The binder, a nanobody, covered a largely helical surface of a MEDS domain-containing protein from Bacillaceae, where aromatic and aliphatic side chains lay among polar ones, bordered by loops. All structures and changes in binding described here came from computation, with nothing measured at the bench.

Target sequence: MKGEIMNQNTCAHVLYSYDNGEAYIKNAIVYITEGIKSGDSVILIENERNIKIIFKQLKSRLTDDQIEKVHAVSNFEFYLTRGSYHPPAVYKQLTKTIAPYIENDIPFRSWANVEWGSLDDPSQIIDWFEKETDKAVLQYKLKVVCAYGKEKMPPEMQSILEKSHPHIMTDENLMKSNTYDPSDMLVKKGD

Starting nanobody: QVQLQESGGGLVQAGGSLRLSCAASGRISSLLWIGWYRQAPGKERELVATIFSGDVLFYADSVRGRFTIARDNAKNTVYLQMNSLNPEDTAVYYCNAFRVLGSILDYAEYWGQGTQVTVSS

Residues are numbered sequentially along each chain, without an antibody numbering scheme. Each design was built on, and compared with, the best one so far, called the incumbent. Substitutions were always in the binder, within its CDR loops.

## Design 1: positions 30 and 52

Changing serine 30 to asparagine in CDR1 and phenylalanine 52 to asparagine in CDR2 greatly improved predicted binding, and this design became the incumbent. Asn30 grazed the target's Asp191. Phe52 had rested against the target's Pro87, Ile125 and Trp128, whereas Asn52 only brushed Trp128. The binder's Trp33 now reached Trp128, so removing the neighboring ring may have let it settle.

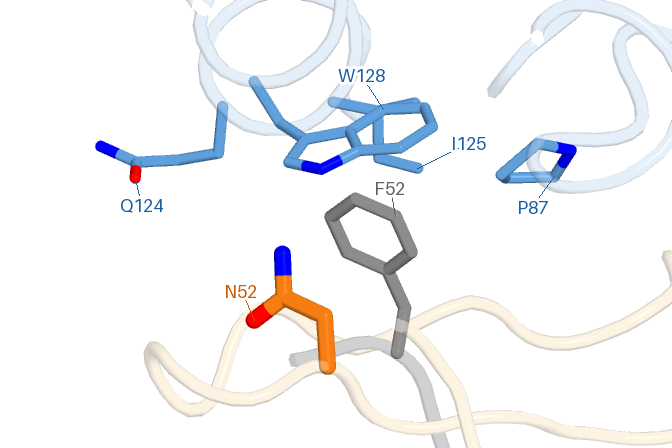
Phenylalanine 52 to asparagine near target Pro87, Ile125 and Trp128, with the old side chain gray, the new one orange and target residues blue. Dashes in these pictures mark polar contacts in a single prediction; the description keeps to bonds found in a majority of the models.

## Design 2: positions 98 and 104

With phenylalanine 98 to tyrosine and isoleucine 104 to leucine, both in CDR3, the binder was predicted to bind worse. Tyr98 gained a hydrogen bond to the target's Lys92 but left Tyr91, while Leu104 lost the target's Ala136 and Tyr140. Either loss could have mattered.

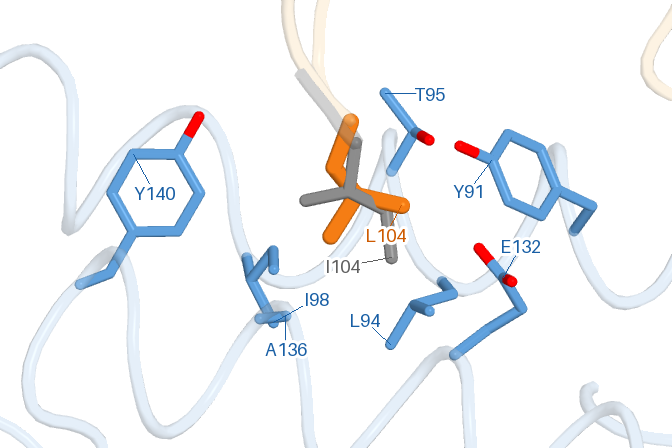
Isoleucine 104 to leucine near target Tyr91, Leu94 and Ala136.

## Design 3: positions 100 and 104

The calculation strongly disfavored valine 100 to leucine with isoleucine 104 to threonine, in CDR3. Leu100 still touched the target's Tyr91. Thr104 hydrogen-bonded to the target's Gln139 but gave up isoleucine's nonpolar contacts with Tyr91, Leu94, Ala136 and Tyr140, probably a poor exchange.

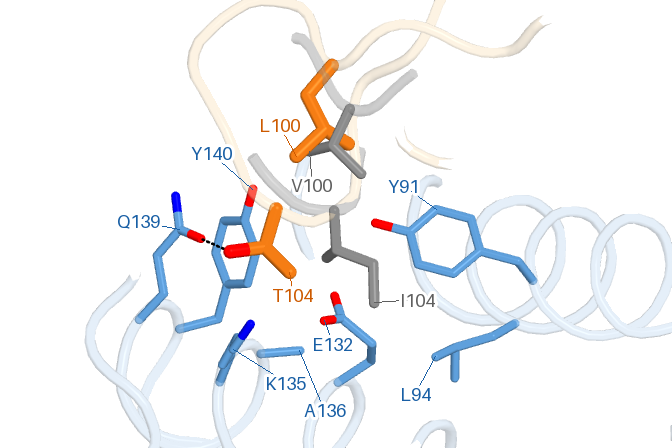
Isoleucine 104 to threonine and valine 100 to leucine near target Tyr91 and Gln139.

## Design 4: position 104

Isoleucine 104 to phenylalanine left predicted binding essentially unchanged, and the incumbent stayed. The ring kept the target's Tyr91, Leu94 and Ala136, lost Tyr140, and spread onto Thr95, Ile98 and Glu132. The site evidently had room for a larger hydrophobic group without rewarding it.

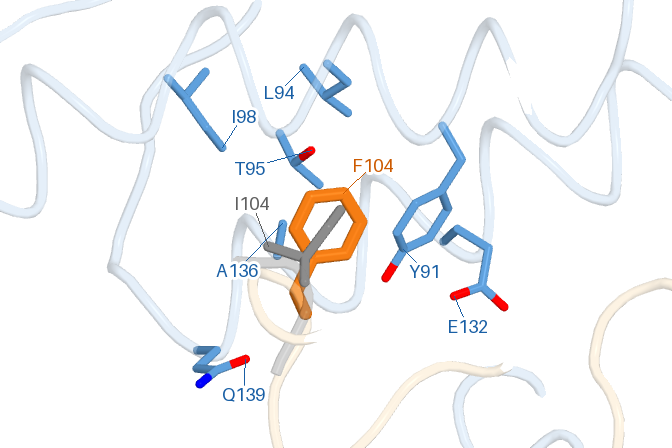
Isoleucine 104 to phenylalanine among target Tyr91, Leu94, Ile98 and Ala136.

## Design 5: positions 98 and 107

Predicted binding fell sharply with phenylalanine 98 to tryptophan and tyrosine 107 to arginine, in CDR3. Trp98 lost the target's Pro88 and Tyr91, retaining Lys92. Arg107 hydrogen-bonded to the target's Thr95 but no longer covered Tyr91 or Lys92. Uncovering Tyr91 may have been costly, as may placing a positive charge near a lysine.

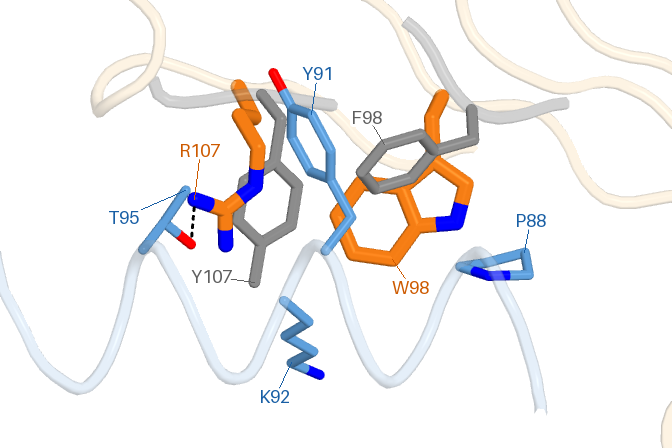
Tyrosine 107 to arginine and phenylalanine 98 to tryptophan near target Tyr91, Lys92 and Thr95.

## Design 6: position 33

Tryptophan 33 to tyrosine, in CDR1, was predicted to bind far worse. The indole had lain against the target's Pro87, Pro88 and Trp128, a natural match because proline rings stack well on aromatic faces. The new complex could not be modelled reliably, so its contacts offered no explanation.

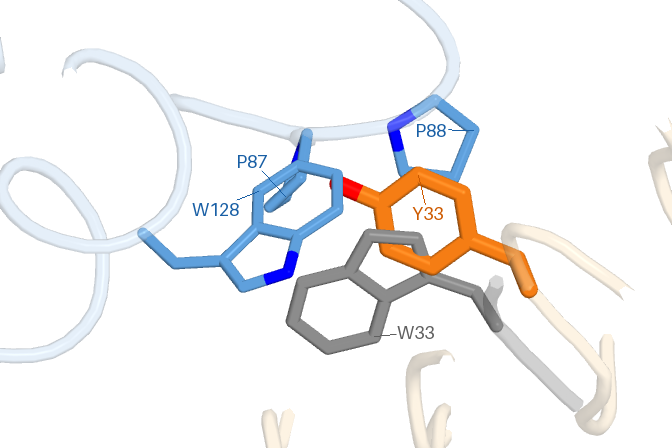
Tryptophan 33 to tyrosine beside target Pro87, Pro88 and Trp128.

## Design 7: position 104

Isoleucine 104 to asparagine greatly reduced predicted binding. The amide only skimmed the target's Tyr91, Ala136, Tyr140 and their neighbors, and the backbone hydrogen bond to Thr95 disappeared. Made alone, this substitution suggested that the site needed nonpolar bulk.

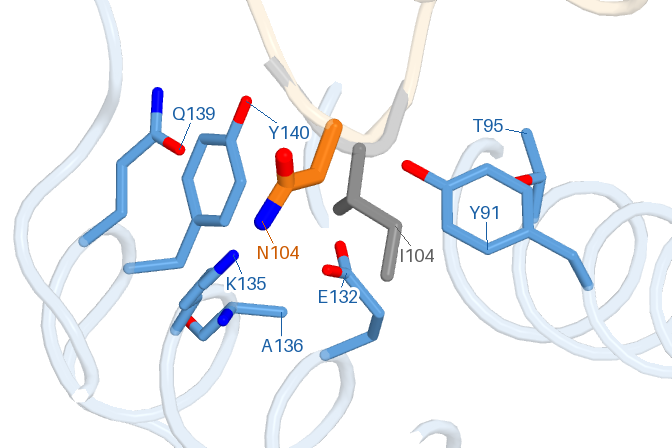
Isoleucine 104 to asparagine near target Tyr91, Thr95, Ala136 and Tyr140.

## Design 8: positions 33 and 58

Pairing tryptophan 33 to tyrosine with phenylalanine 58 to leucine, in CDR2, was heavily disfavored by the calculation. Tyr33 retained tryptophan's partners here. Leu58 lost the target's Leu119 and hardly reached Pro87 and Ile125. Since Tyr33 alone had been so damaging, leucine's share could not be judged.

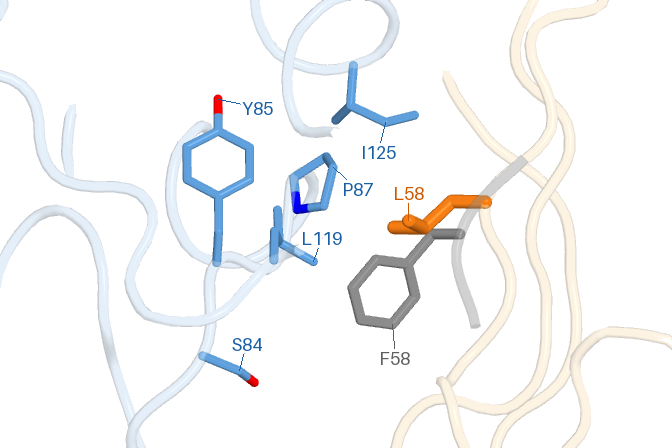
Phenylalanine 58 to leucine near target Pro87, Leu119 and Ile125.

## Design 9: position 30

Reverting asparagine 30 to serine made no appreciable difference to predicted binding, and the incumbent kept Asn30. The faint contact with the target's Asp191 vanished. Because this design differed from the start only by Asn52, it traced the first gain to that substitution.

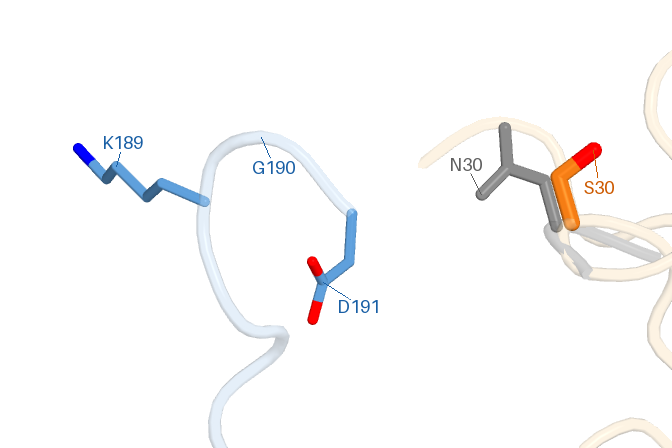
Asparagine 30 to serine near target Asp191.

## Design 10: positions 105 and 107

Leucine 105 to phenylalanine with tyrosine 107 to tryptophan, in CDR3, reduced predicted binding. Phe105 added the target's Thr95 and Ile98 to Ala99, Ile102 and Tyr140, but Trp107 lost Tyr91 and Thr95. Hydrogen bonds from the binder's Ser103 and Ile104 also disappeared, suggesting that the added bulk displaced the loop.

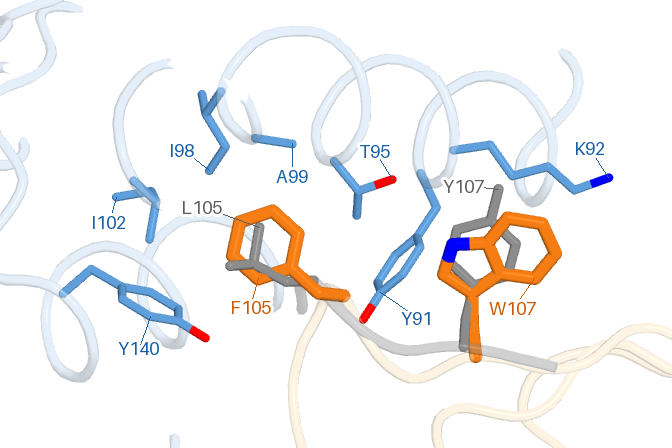
Leucine 105 to phenylalanine and tyrosine 107 to tryptophan along target Tyr91, Thr95 and Ile102.

## Design 11: position 98

Phenylalanine 98 to leucine was favored by the calculation and was carried forward in a new incumbent. Leucine kept the ring's partners, the target's Pro88, Tyr91 and Lys92, and the binder's Thr50 now met Pro88. A smaller side chain perhaps allowed closer seating, consistent with the poorer designs containing Tyr98 or Trp98.

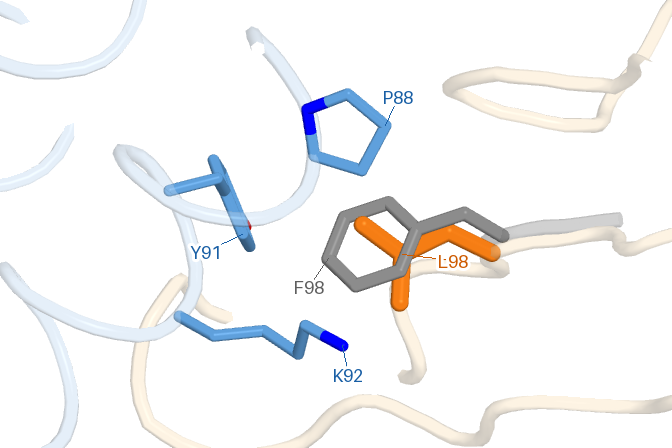
Phenylalanine 98 to leucine against target Pro88, Tyr91 and Lys92.

## Design 12: position 57

After leucine 57 to valine, in CDR2, predicted binding was about the same, and the incumbent stood. Both side chains scarcely met the target's Ile125, so shortening this one sacrificed little.

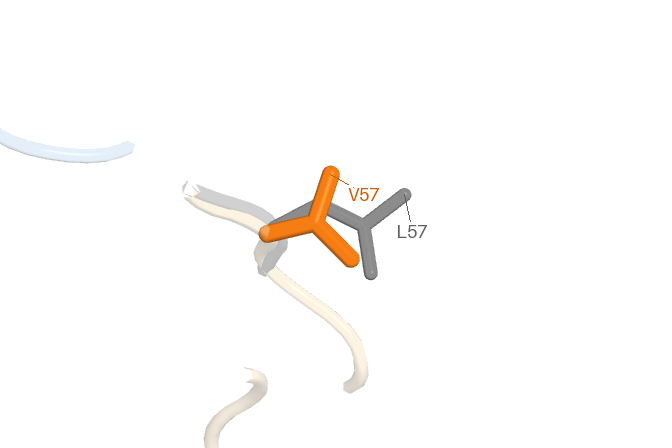
Leucine 57 to valine, with no target residue close enough to draw.

## Design 13: position 105

The calculation was indifferent to leucine 105 to isoleucine, which was not retained. The isomer kept the target's Ile98, Ala99, Ile102 and Tyr140 and added Thr95. This hydrophobic patch apparently accepted either branching pattern.

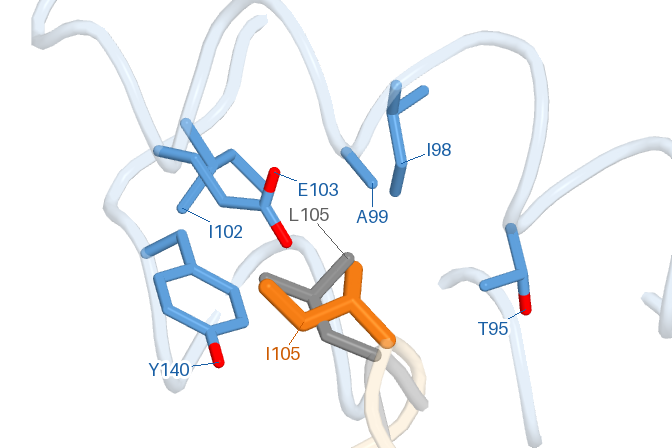
Leucine 105 to isoleucine against target Ile98, Ala99, Ile102 and Tyr140.

## Design 14: positions 52 and 57

Asparagine 52 to lysine with leucine 57 to valine was predicted to bind worse. Val57 remained marginal and had been neutral alone, which implicated Lys52, now lying against the target's Trp128. As with the original phenylalanine, a larger side chain there seemed unhelpful, although charge could also have contributed.

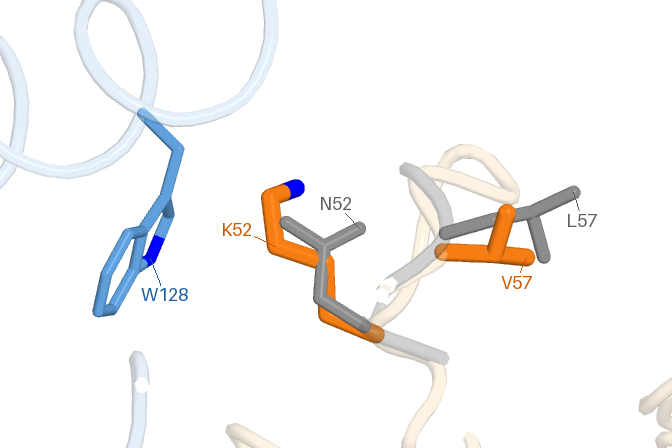
Asparagine 52 to lysine and leucine 57 to valine, shown with target Trp128.

## Design 15: positions 58 and 104

A large drop in predicted binding followed phenylalanine 58 to threonine with isoleucine 104 to phenylalanine. Thr58 kept the target's Pro87 but lost Leu119 and Ile125. Phe104 made the same contacts as when it was tolerated in the previous incumbent, so the loss of the ring at 58 was the likelier cause.

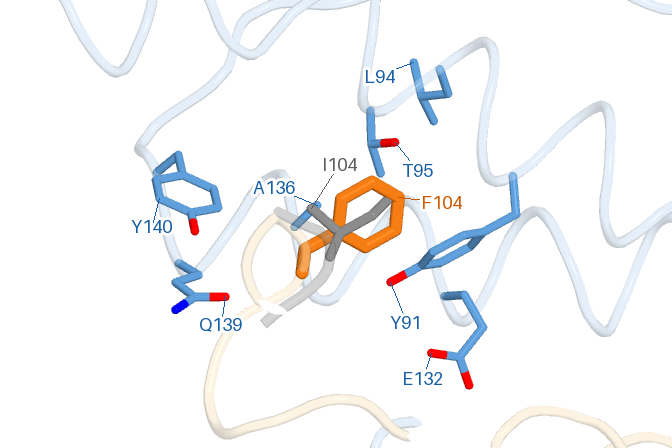
Isoleucine 104 to phenylalanine near target Tyr91, Leu94 and Ala136.

## Design 16: positions 32 and 33

Leucine 32 to valine with tryptophan 33 to phenylalanine, in CDR1, left predicted binding much as it was, and neither was kept. Val32 preserved contact with the target's Tyr91 and Trp128, while Phe33 held Pro87, Pro88 and Trp128 and added Tyr91. Tyrosine's earlier penalty may therefore have reflected its hydroxyl more than its size, though the surrounding sequence differed.

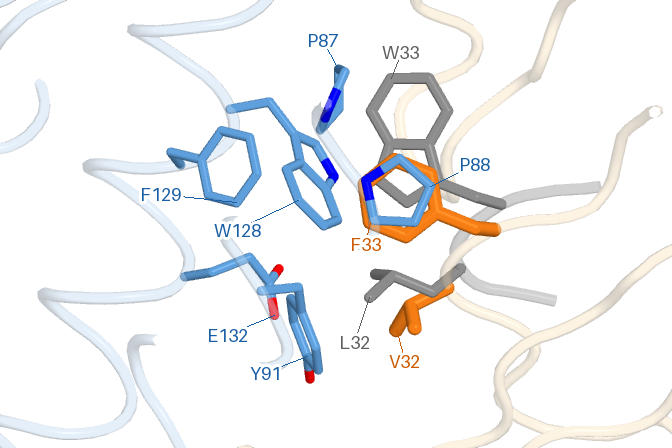
Tryptophan 33 to phenylalanine and leucine 32 to valine near target Pro87, Tyr91 and Trp128.

## Design 17: position 57

Leucine 57 to glutamate neither improved nor reduced predicted binding, so the incumbent remained. Glutamate, like leucine, only grazed the target's Ile125, and its charge could presumably stay in water.

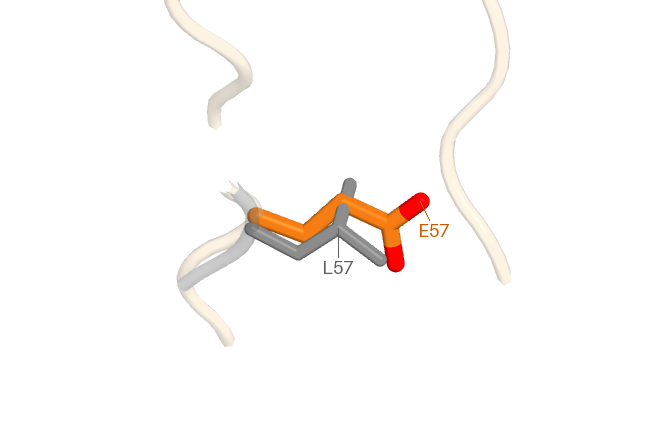
Leucine 57 to glutamate, with no target residue near enough to show.

## Design 18: position 58

With phenylalanine 58 to tryptophan, predicted binding held level, and the substitution was not adopted. The indole kept the target's Pro87 and Ile125, traded Leu119 for His86, and hydrogen-bonded to the backbone of Tyr85. Either ring seemed adequate.

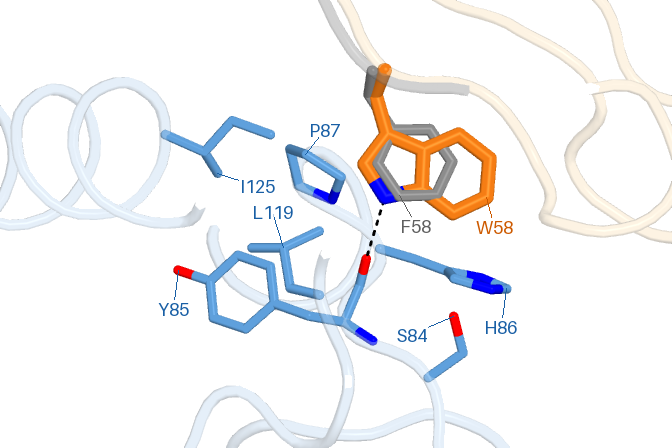
Phenylalanine 58 to tryptophan near target Tyr85, His86, Pro87 and Ile125.

## What the target asked of a binder

Design 11 was the best overall, carrying Asn30, Asn52 and Leu98. Its interface was modelled with confidence, and it was predicted to bind far better than the start.

Final nanobody: QVQLQESGGGLVQAGGSLRLSCAASGRISNLLWIGWYRQAPGKERELVATINSGDVLFYADSVRGRFTIARDNAKNTVYLQMNSLNPEDTAVYYCNALRVLGSILDYAEYWGQGTQVTVSS

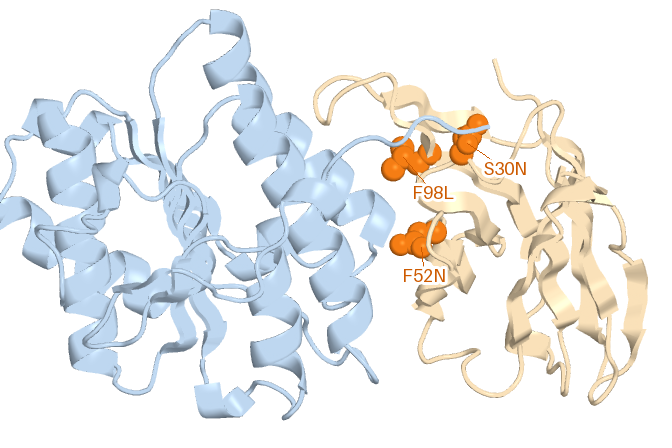
The final complex, with the target pale blue, the binder pale orange and side chains differing from the start as orange spheres.

The predictions favored hydrophobic cover of adjoining target patches. Around the target's Pro87, Pro88, Ile125 and Trp128, the binder did best with tryptophan, or perhaps phenylalanine, at 33, an aromatic ring at 58, and the compact asparagine at 52. Along the target's helical stretch from Tyr91 to Ile102, the preferred binder residues were leucine at 98, isoleucine or phenylalanine at 104, and leucine or isoleucine at 105, with tyrosine retained at 107. Modelled salt bridges, such as the binder's Glu109 with the target's Lys92, went untested, while binder positions 30 and 57 tolerated the changes tried.

The calculations argued against tyrosine at 33, phenylalanine or lysine at 52, and small polar side chains at 104. Less certainly, because the substitutions came in pairs, they disfavored shrinking 58 or enlarging 98 and 107. Above all, they discouraged giving up close nonpolar contact in exchange for a new hydrogen bond.